Side-chain replacements in a nanobody against an acetolactate synthase regulatory domain

The surface this nanobody covers is made mostly of β-strands, bordered by loops and a short helical stretch. It belongs to an acetolactate synthase 3 regulatory subunit domain protein from Sphingomonadales. All structures and binding outcomes here are computational estimates, and none has been measured.

Target sequence: MNDKIRIDFAMAEGAVLRVLGLIERRGYRLCAIGMTEHEDGETASMELEIAARDAGRDLAVLDRQIRRLVGIRAVARFPMPMASAA

Starting nanobody sequence: QVQLAESGGGLVQAGGSLRLSCAASGRVYRILGQGWFRQAPGKERDFVAGIFTIFGAGYYADSVKGRFTITRDNYKNTLYLQMDSLKPEDTAVYYCKGLYSSGTSGSAYNVWGQGTLVTVSS

Structure prediction before any mutation:
């Protein structure tokens, strides 16, 4: 089963590319992407389907790394963790 | 604030089916994700199924794949879990969970329902 991630973020120069670049650098293949701009014109949501290229990748690690990128406002993932994602 | 209420639990024989509902009420700014969890007696709460809003496809724990189906009715603001081919090991309290945006500040928060009991007899 591929991993699924939802990201809410501020639309700024390079925001989408920084997320996708991080995912690739951390050893994941991008399988699908959906994105929608919000009505405020300043924020957007991205949902990603990704697959680890090698065994032993930990999605929780990737989650924490995404949250540290500039402009990231929220991350949700499946399987959904028991702890707060905020 | 969002409040979640589950319904549809009950007693069913093995091989039977149930459909759980999770109604959301209160002010919703943006839904980030929703899912179902369950807690069997003496065990930790475990993930069952989840759904995102853009793709709309369900994601499932291995133990329920092919038997359970998660869906969402956007107009009723209600999340469903169709449970088919039920087994005694599916016996648990089932919880609805949502991850919501708190507004333009970008904060997010989790909401849990109160739970609904599903008992599967052999």
């Amino acid at each position: 089963m591929n991993d699924k991630i939802r990201i809410d973020f501020a639309m700024a120069e390079g925001a989408v590319l920084r997320v996708l670049g991080l995912i690739e650098r951390r050893g994941y293949r991008l399988c699908a992407i959906g994105m929608t701009e919000h009505e405020d014109g300043e924020t957007a949501s991205m949902e990603l389907e990704i697959a680890a290229r090698d065994a032993g990748r930990d999605l929780a690690v990737l989650d924490r790394q995404i949250r540290r990128l500039v402009g990231i406002r929220a991350v949700a993932r499946f399987p959904m963790p028991m702890a707060s994602a905020a | 604030q969002v409040q979640l209420a589950e319904s549809g639990g009950g007693l069913v024989q093995a091989g039977g089916s149930l459909r759980l509902s999770c109604a959301a009420s209160g002010r919703v700014y943006r839904i980030l994700g929703q899912g179902w969890f369950r807690q069997a007696p003496g065990k930790e709460r475990d993930f069952v199924a989840g759904i995102f809003t853009i793709f709309g496809a369900g994601y499932y724990a291995d133990s329920v794949k092919g038997r359970f189906t998660i869906t969402r009715d956007n107009y009723k603001n209600t999340l469903y879990l169709q449970m088919d081919s039920l087994k005694p090991e599916d016996t648990a309290v089932y919880y609805c969970k949502g991850l919501y945006s708190s507004g333009t500040s970008g904060s997010a928060y989790n909401v849990w329902g109160q739970g609904t009991l599903v008992t599967v007899s052999s």

Residues are numbered sequentially along each chain, rather than by an antibody scheme. Each variant is built on, and compared with, the current lead, meaning the best design so far. The first lead is the starting nanobody, which has no reliably modelled position on the target.

1. G50R with I54Y, both in the nanobody's CDR2 loop, is predicted to be harmful. One replacement puts a long, positive side chain where there was none, and the other exchanges a branched hydrocarbon for an aromatic ring. Neither design docks convincingly, so contacts cannot explain the loss.

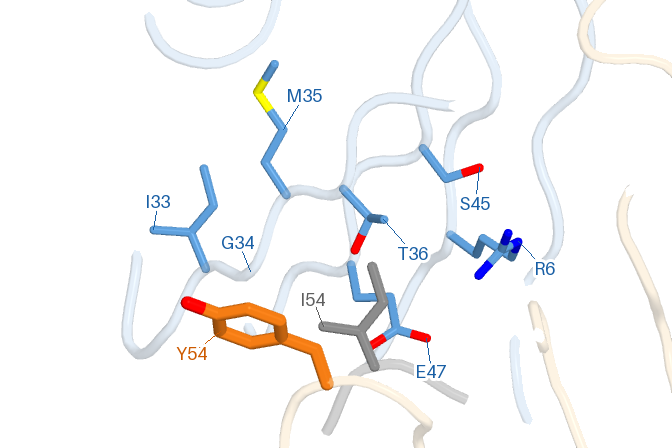
I54Y beside target Arg6, Thr36 and Glu47, with the old side chain in gray, the new one in orange and target residues in blue. Dashes in these pictures mark polar contacts in a single prediction; the text follows the consensus of the predictions, so the two can differ.

2. In CDR1, L32W and G33S together are predicted to be harmful. Tryptophan needs much more room than leucine, and serine restricts a backbone that glycine leaves flexible. Either could matter, but the binding mode remains unresolved.

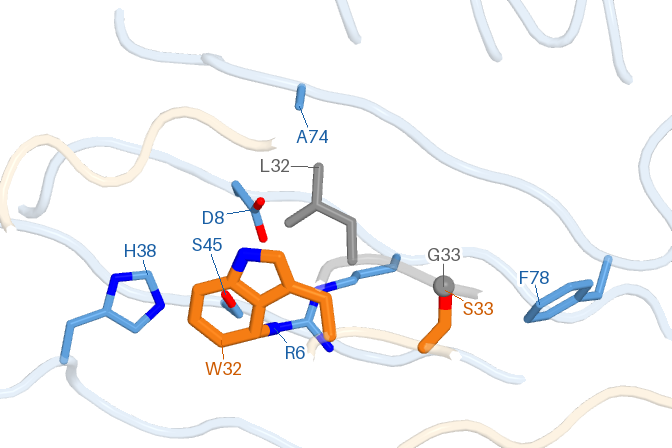
L32W and G33S with target Arg6, Asp8, Ala74 and Phe78.

3. Y29W, also in CDR1, is predicted to be harmless, with no real gain. The side chain grows but stays aromatic, and the nanobody still finds no settled placement. The starting design remains the current lead.

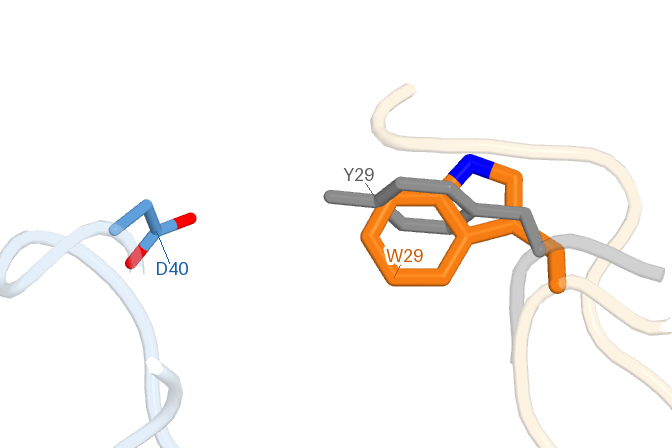
Y29W with target Asp40.

4. The single CDR2 replacement F52I is predicted to be harmful. Isoleucine is hydrophobic too, so the loss suggests that phenylalanine's size or flat shape matters, although there are no dependable contacts to confirm this.

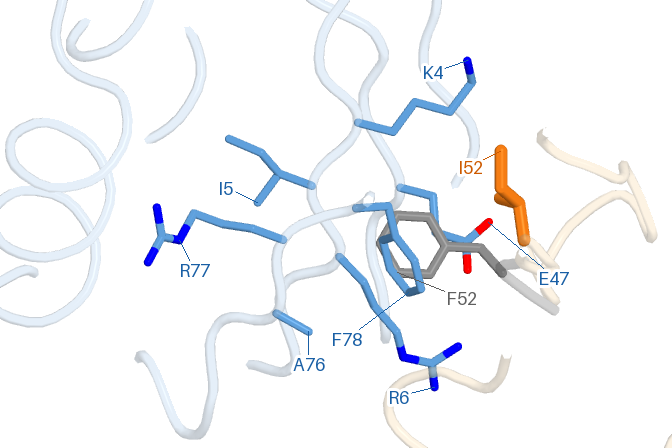
F52I with target Lys4, Arg6, Glu47 and Phe78.

5. Combining F52A with T104V in CDR3 is also predicted to be harmful. Alanine removes the ring, while valine swaps threonine's hydroxyl for a methyl group. The result fits a need for Phe52, but the two effects cannot be separated and the docking is still uncertain.

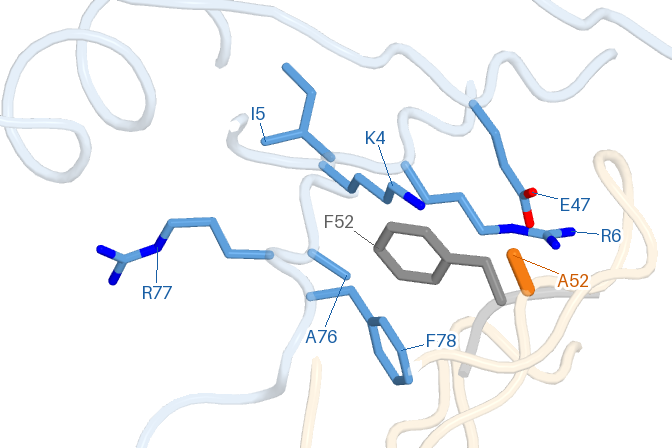
F52A with target Lys4, Arg6, Glu47 and Phe78.

6. F55L in CDR2 is predicted to be helpful, and this variant becomes the current lead. The nanobody now has a well-defined pose, in which Leu55 rests against target Ile33 and Gly34 and forms a backbone hydrogen bond with target Glu47. Phenylalanine could offer the same backbone, so the likely advantage is that the smaller, nonplanar leucine fits better against this strand.

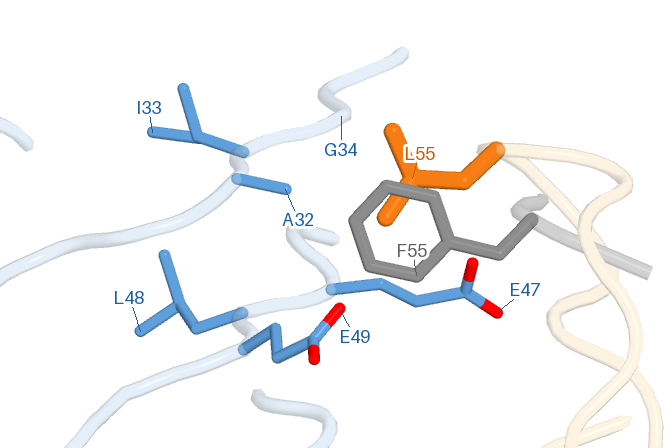
F55L with target Ala32, Ile33, Gly34 and Glu47.

7. The CDR2 pair F52K and L55T is predicted to be very harmful, and the defined pose disappears. In the current lead, Phe52 lies against target Lys4 and Glu47. A lysine there could pair with the glutamate, but it lacks the ring and brings a positive charge near Lys4. The shorter, more polar threonine probably covers target Ile33 less well than leucine does.

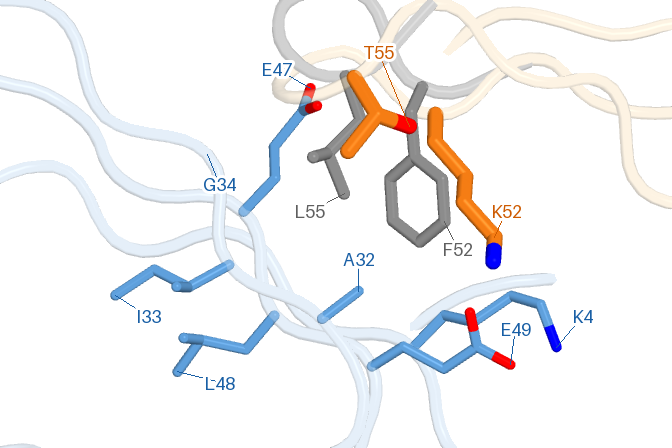
F52K and L55T, laid onto the earlier design's pose, with target Lys4, Ile33, Gly34 and Glu47.

8. Making F52G and I54H together is predicted to be harmful, again leaving no reliable pose. The lead's Ile54 lies across target Gly34 to Thr36 and Ser45 to Glu47, and its backbone hydrogen-bonds to Glu47. Histidine brings a polar ring to this snug site, while glycine removes the neighboring Phe52 side chain entirely. Either could unseat CDR2.

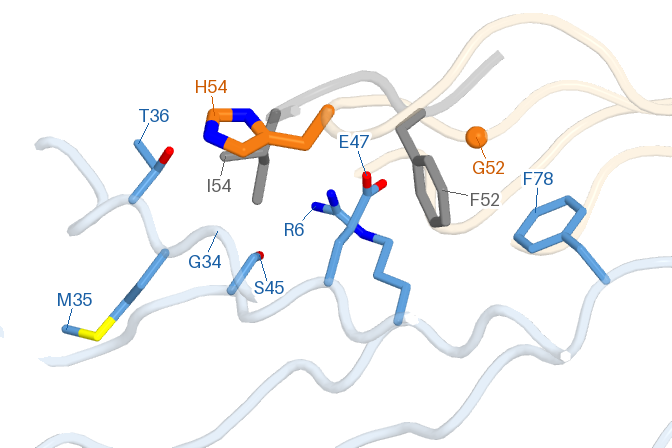
I54H and F52G with target Gly34, Thr36, Glu47 and Phe78.

9. G106L in CDR3 is predicted to be harmless. Gly106 only grazes target Arg73 and Ala74, whereas leucine packs against Arg73, and framework Phe37 picks up a contact with target Met80. These additions bring no clear gain, so the replacement is not kept.

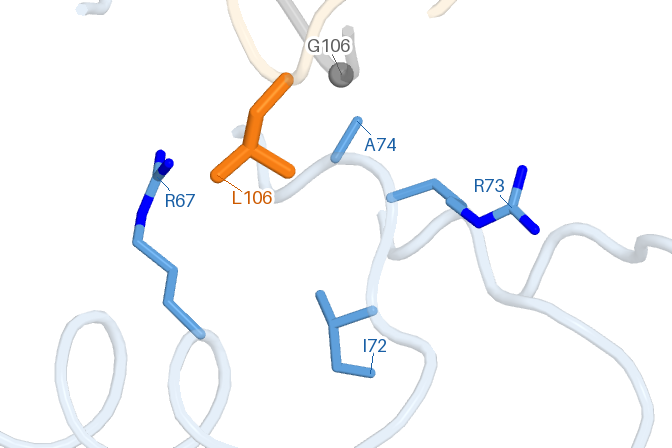
G106L with target Arg67, Ile72, Arg73 and Ala74.

10. Pairing S105Y with G106L is likewise predicted to be harmless. Ser105 brushes target Arg73, and the much larger tyrosine still only skims Ile72 and Arg73. Leu106 now leans on target Arg67 and makes a backbone-to-backbone hydrogen bond with Arg73, while the nanobody's Leu32 and Leu99 gain packing. Extra contacts again fail to displace the current lead.

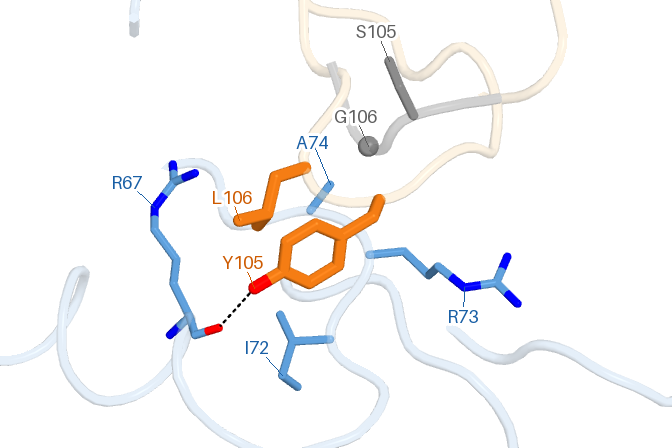
G106L and S105Y with target Arg67, Ile72, Arg73 and Ala74.

11. L55F with Y59Q, both in CDR2, is predicted to be harmful, and the docking becomes uncertain. Position 55 returns to the phenylalanine that fared worse than leucine. Glutamine also removes the Tyr59 ring, which lies against target Lys4, Phe78 and Pro79. The reversal alone might account for the loss, so the cost of Y59Q is unknown.

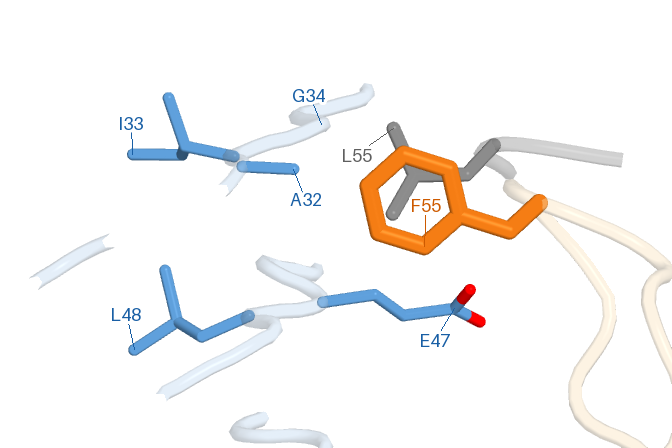
L55F with target Ala32, Ile33, Gly34 and Glu47.

12. F52E and Y59D together are predicted to be very harmful, leaving no dependable pose. Both original rings touch target Lys4, so acids might seem reasonable partners for it. However, they give up broad packing surfaces, and Glu52 would sit near the negative target Glu47. Charge appears to be a poor substitute for aromatic packing here.

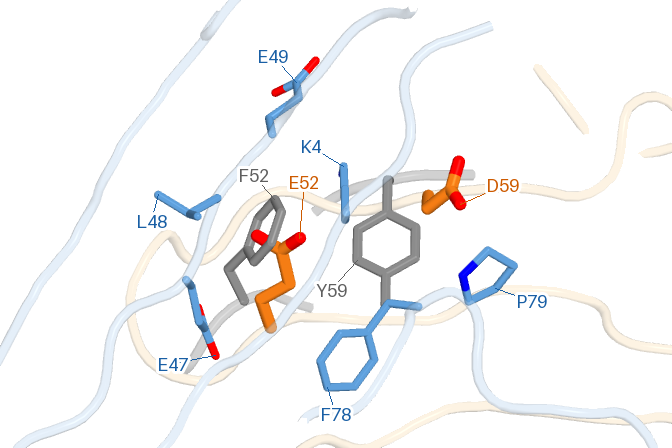
F52E and Y59D with target Lys4, Glu47, Phe78 and Pro79.

13. I31V in CDR1 plus L99Q in CDR3 is predicted to be harmless. Valine preserves the hydrogen bond from position 31 to target Arg6, as is reasonable for a bond made by the backbone. Leu99 has only slight contact with target Ala76, whereas glutamine packs against Ala76 and Met80. The nanobody's Arg30 also gains a hydrogen bond to target Thr43, but the current lead stays.

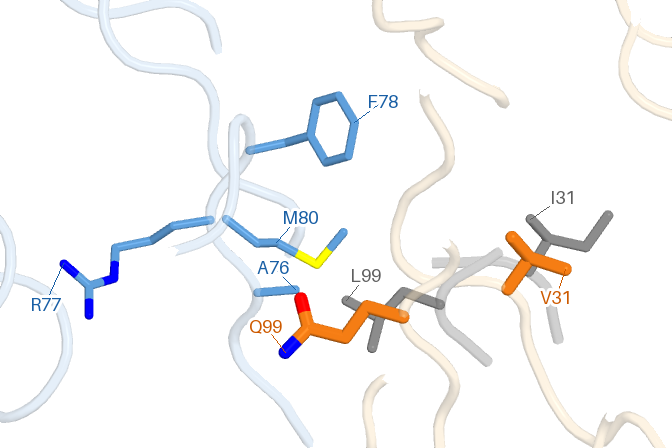
L99Q and I31V with target Ala76, Arg77, Phe78 and Met80.

14. L32F combined with I54N is predicted to be very harmful, and the nanobody loses its defined placement. Leu32 sits against target Arg6 and Ala76, where a ring needs more space. Asparagine makes position 54 polar and probably cannot reproduce isoleucine's close packing across the strands. The share of each replacement is unclear.

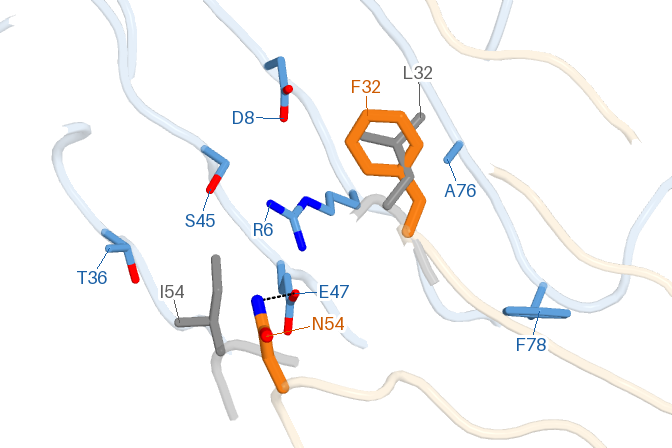
I54N and L32F with target Arg6, Thr36, Glu47 and Ala76.

15. S101F and G103Q in CDR3 are together predicted to be helpful, giving a new lead. Neither original residue touches the target consistently. Phe101 now packs against target Arg73 and Ala74, a sensible site because aromatic rings lie well along arginine, while Gln103 makes no lasting contact. CDR1 also adjusts: Tyr29 hydrogen-bonds to target Arg73, Leu32 leaves target Arg6, and Arg30 trades its closeness to the like-charged Arg6 for packing against target Asp8. Phe101 is the more obvious contributor, but it is never tested alone.

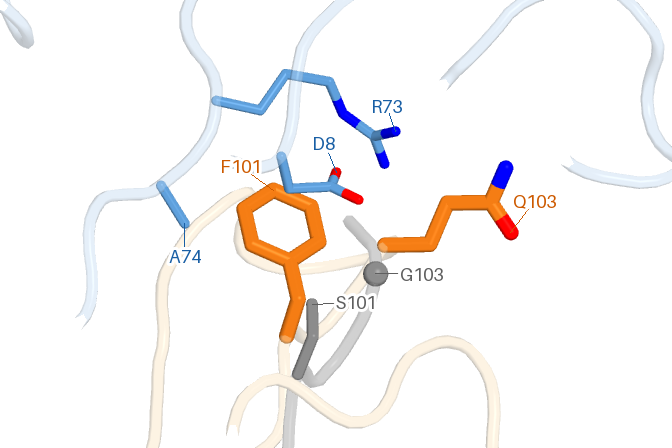
S101F and G103Q with target Asp8, Arg73 and Ala74.

16. L32F, this time with K97R at the base of CDR3, is predicted to be harmful. Where Leu32 touches target Ala74, phenylalanine also reaches Arg6, Asp8 and Ala76. Arg97 keeps lysine's packing on target Met80 and its hydrogen bond to the Pro81 backbone, adding one to the Met80 backbone. Despite these and other gains, Tyr29 loses target Arg73 and Arg30 loses its packing on target Asp8. The bulkier side chains may push CDR1 out of a better arrangement.

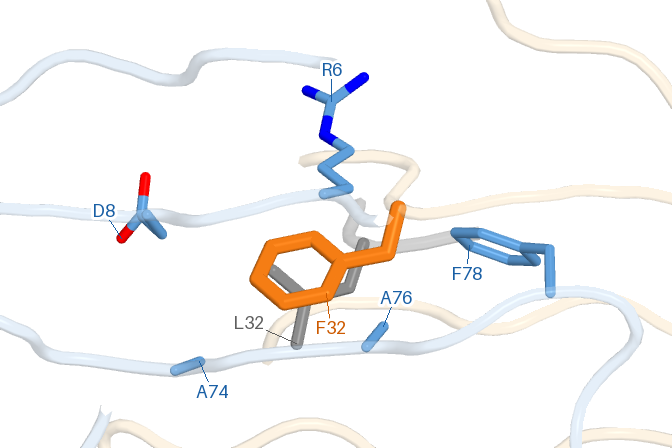
L32F with target Arg6, Asp8, Ala74 and Ala76.

17. G33A in CDR1 with A108S in CDR3 is predicted to be very helpful, and both pass into the new lead. Gly33 hardly reaches target Phe78 and Met80, whereas alanine's methyl group packs against Phe78, plausibly filling a small hydrophobic gap. Position 108 has no steady contact before or after. Framework Phe47 shifts from target Pro79 to Phe78, Leu32 gains target Asp8, and Arg30 exchanges a salt bridge with target Asp40 for a hydrogen bond to His38. The contacts point toward Ala33, though an indirect effect of Ser108 cannot be excluded.

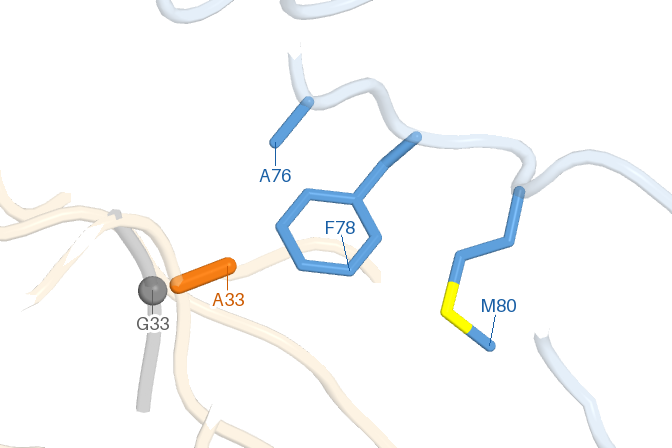
G33A with target Ala76, Phe78 and Met80.

18. I54F alone is predicted to be harmful. Phenylalanine keeps isoleucine's packing partners and the backbone hydrogen bond to target Glu47, and also touches target Met46. Elsewhere, the nanobody's Ala57 gains a backbone hydrogen bond to target Lys4, while Tyr60 loses target Met1. These changes do not clearly explain the loss, but isoleucine's compact shape may suit the site better.

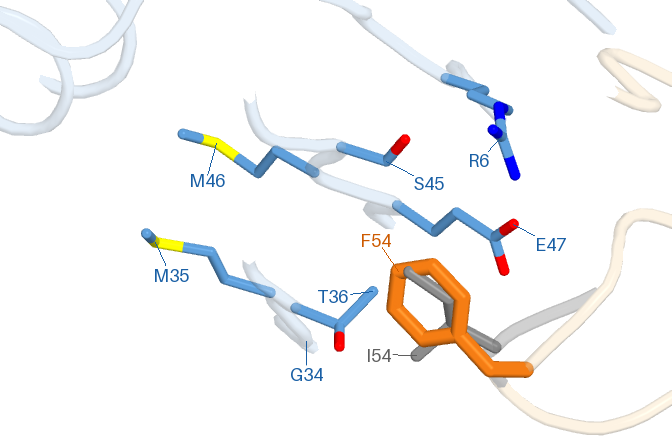
I54F with target Gly34, Thr36, Met46 and Glu47.

The best design overall is variant 17, carrying G33A, F55L, S101F, G103Q and A108S. It has a confidently modelled interface and is predicted to bind far better than the starting nanobody.

Final nanobody sequence: QVQLAESGGGLVQAGGSLRLSCAASGRVYRILAQGWFRQAPGKERDFVAGIFTILGAGYYADSVKGRFTITRDNYKNTLYLQMDSLKPEDTAVYYCKGLYFSQTSGSSYNVWGQGTLVTVSS

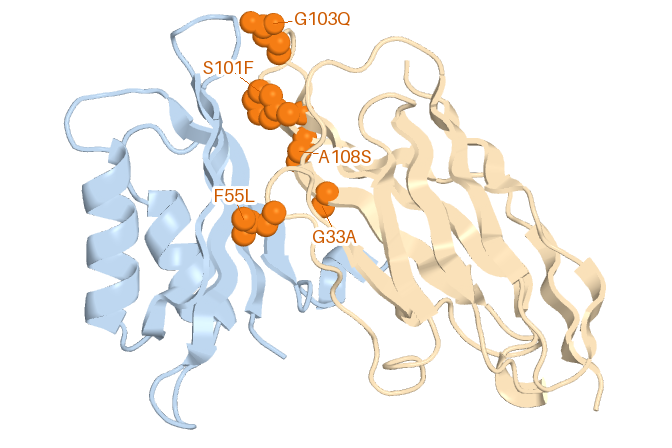
The final complex, with the target in pale blue, the nanobody in pale orange and side chains that differ from the start as orange spheres.

The predictions favor a binder anchored by CDR2 on the target's strands. Position 52 does best with phenylalanine, which in the final model spreads over target Lys4 to Arg6, Glu47 and Ala76 to Phe78. Isoleucine at 54 and leucine at 55 supply aliphatic packing around target Gly34. The backbones of positions 53 to 55 hydrogen-bond to target Glu47, and Thr53 also bonds to target Arg6.

Around this core, the models favor nonpolar cover for target Phe78 and Met80, supplied by a small Ala33, Tyr59 and the framework residues Phe37 and Phe47. A ring at 101 suits target Arg73 and Ala74, leucine fits at 32, and Arg30 offers a salt bridge to target Asp8.

The predictions argue against losing the ring at 52, putting aromatic or polar residues at 54 or 55, and enlarging position 32, although much of this evidence comes from paired replacements. Added bulk at 105 and 106 brings no predicted benefit. On this surface, side-chain fit appears to matter more than simply touching more of the target.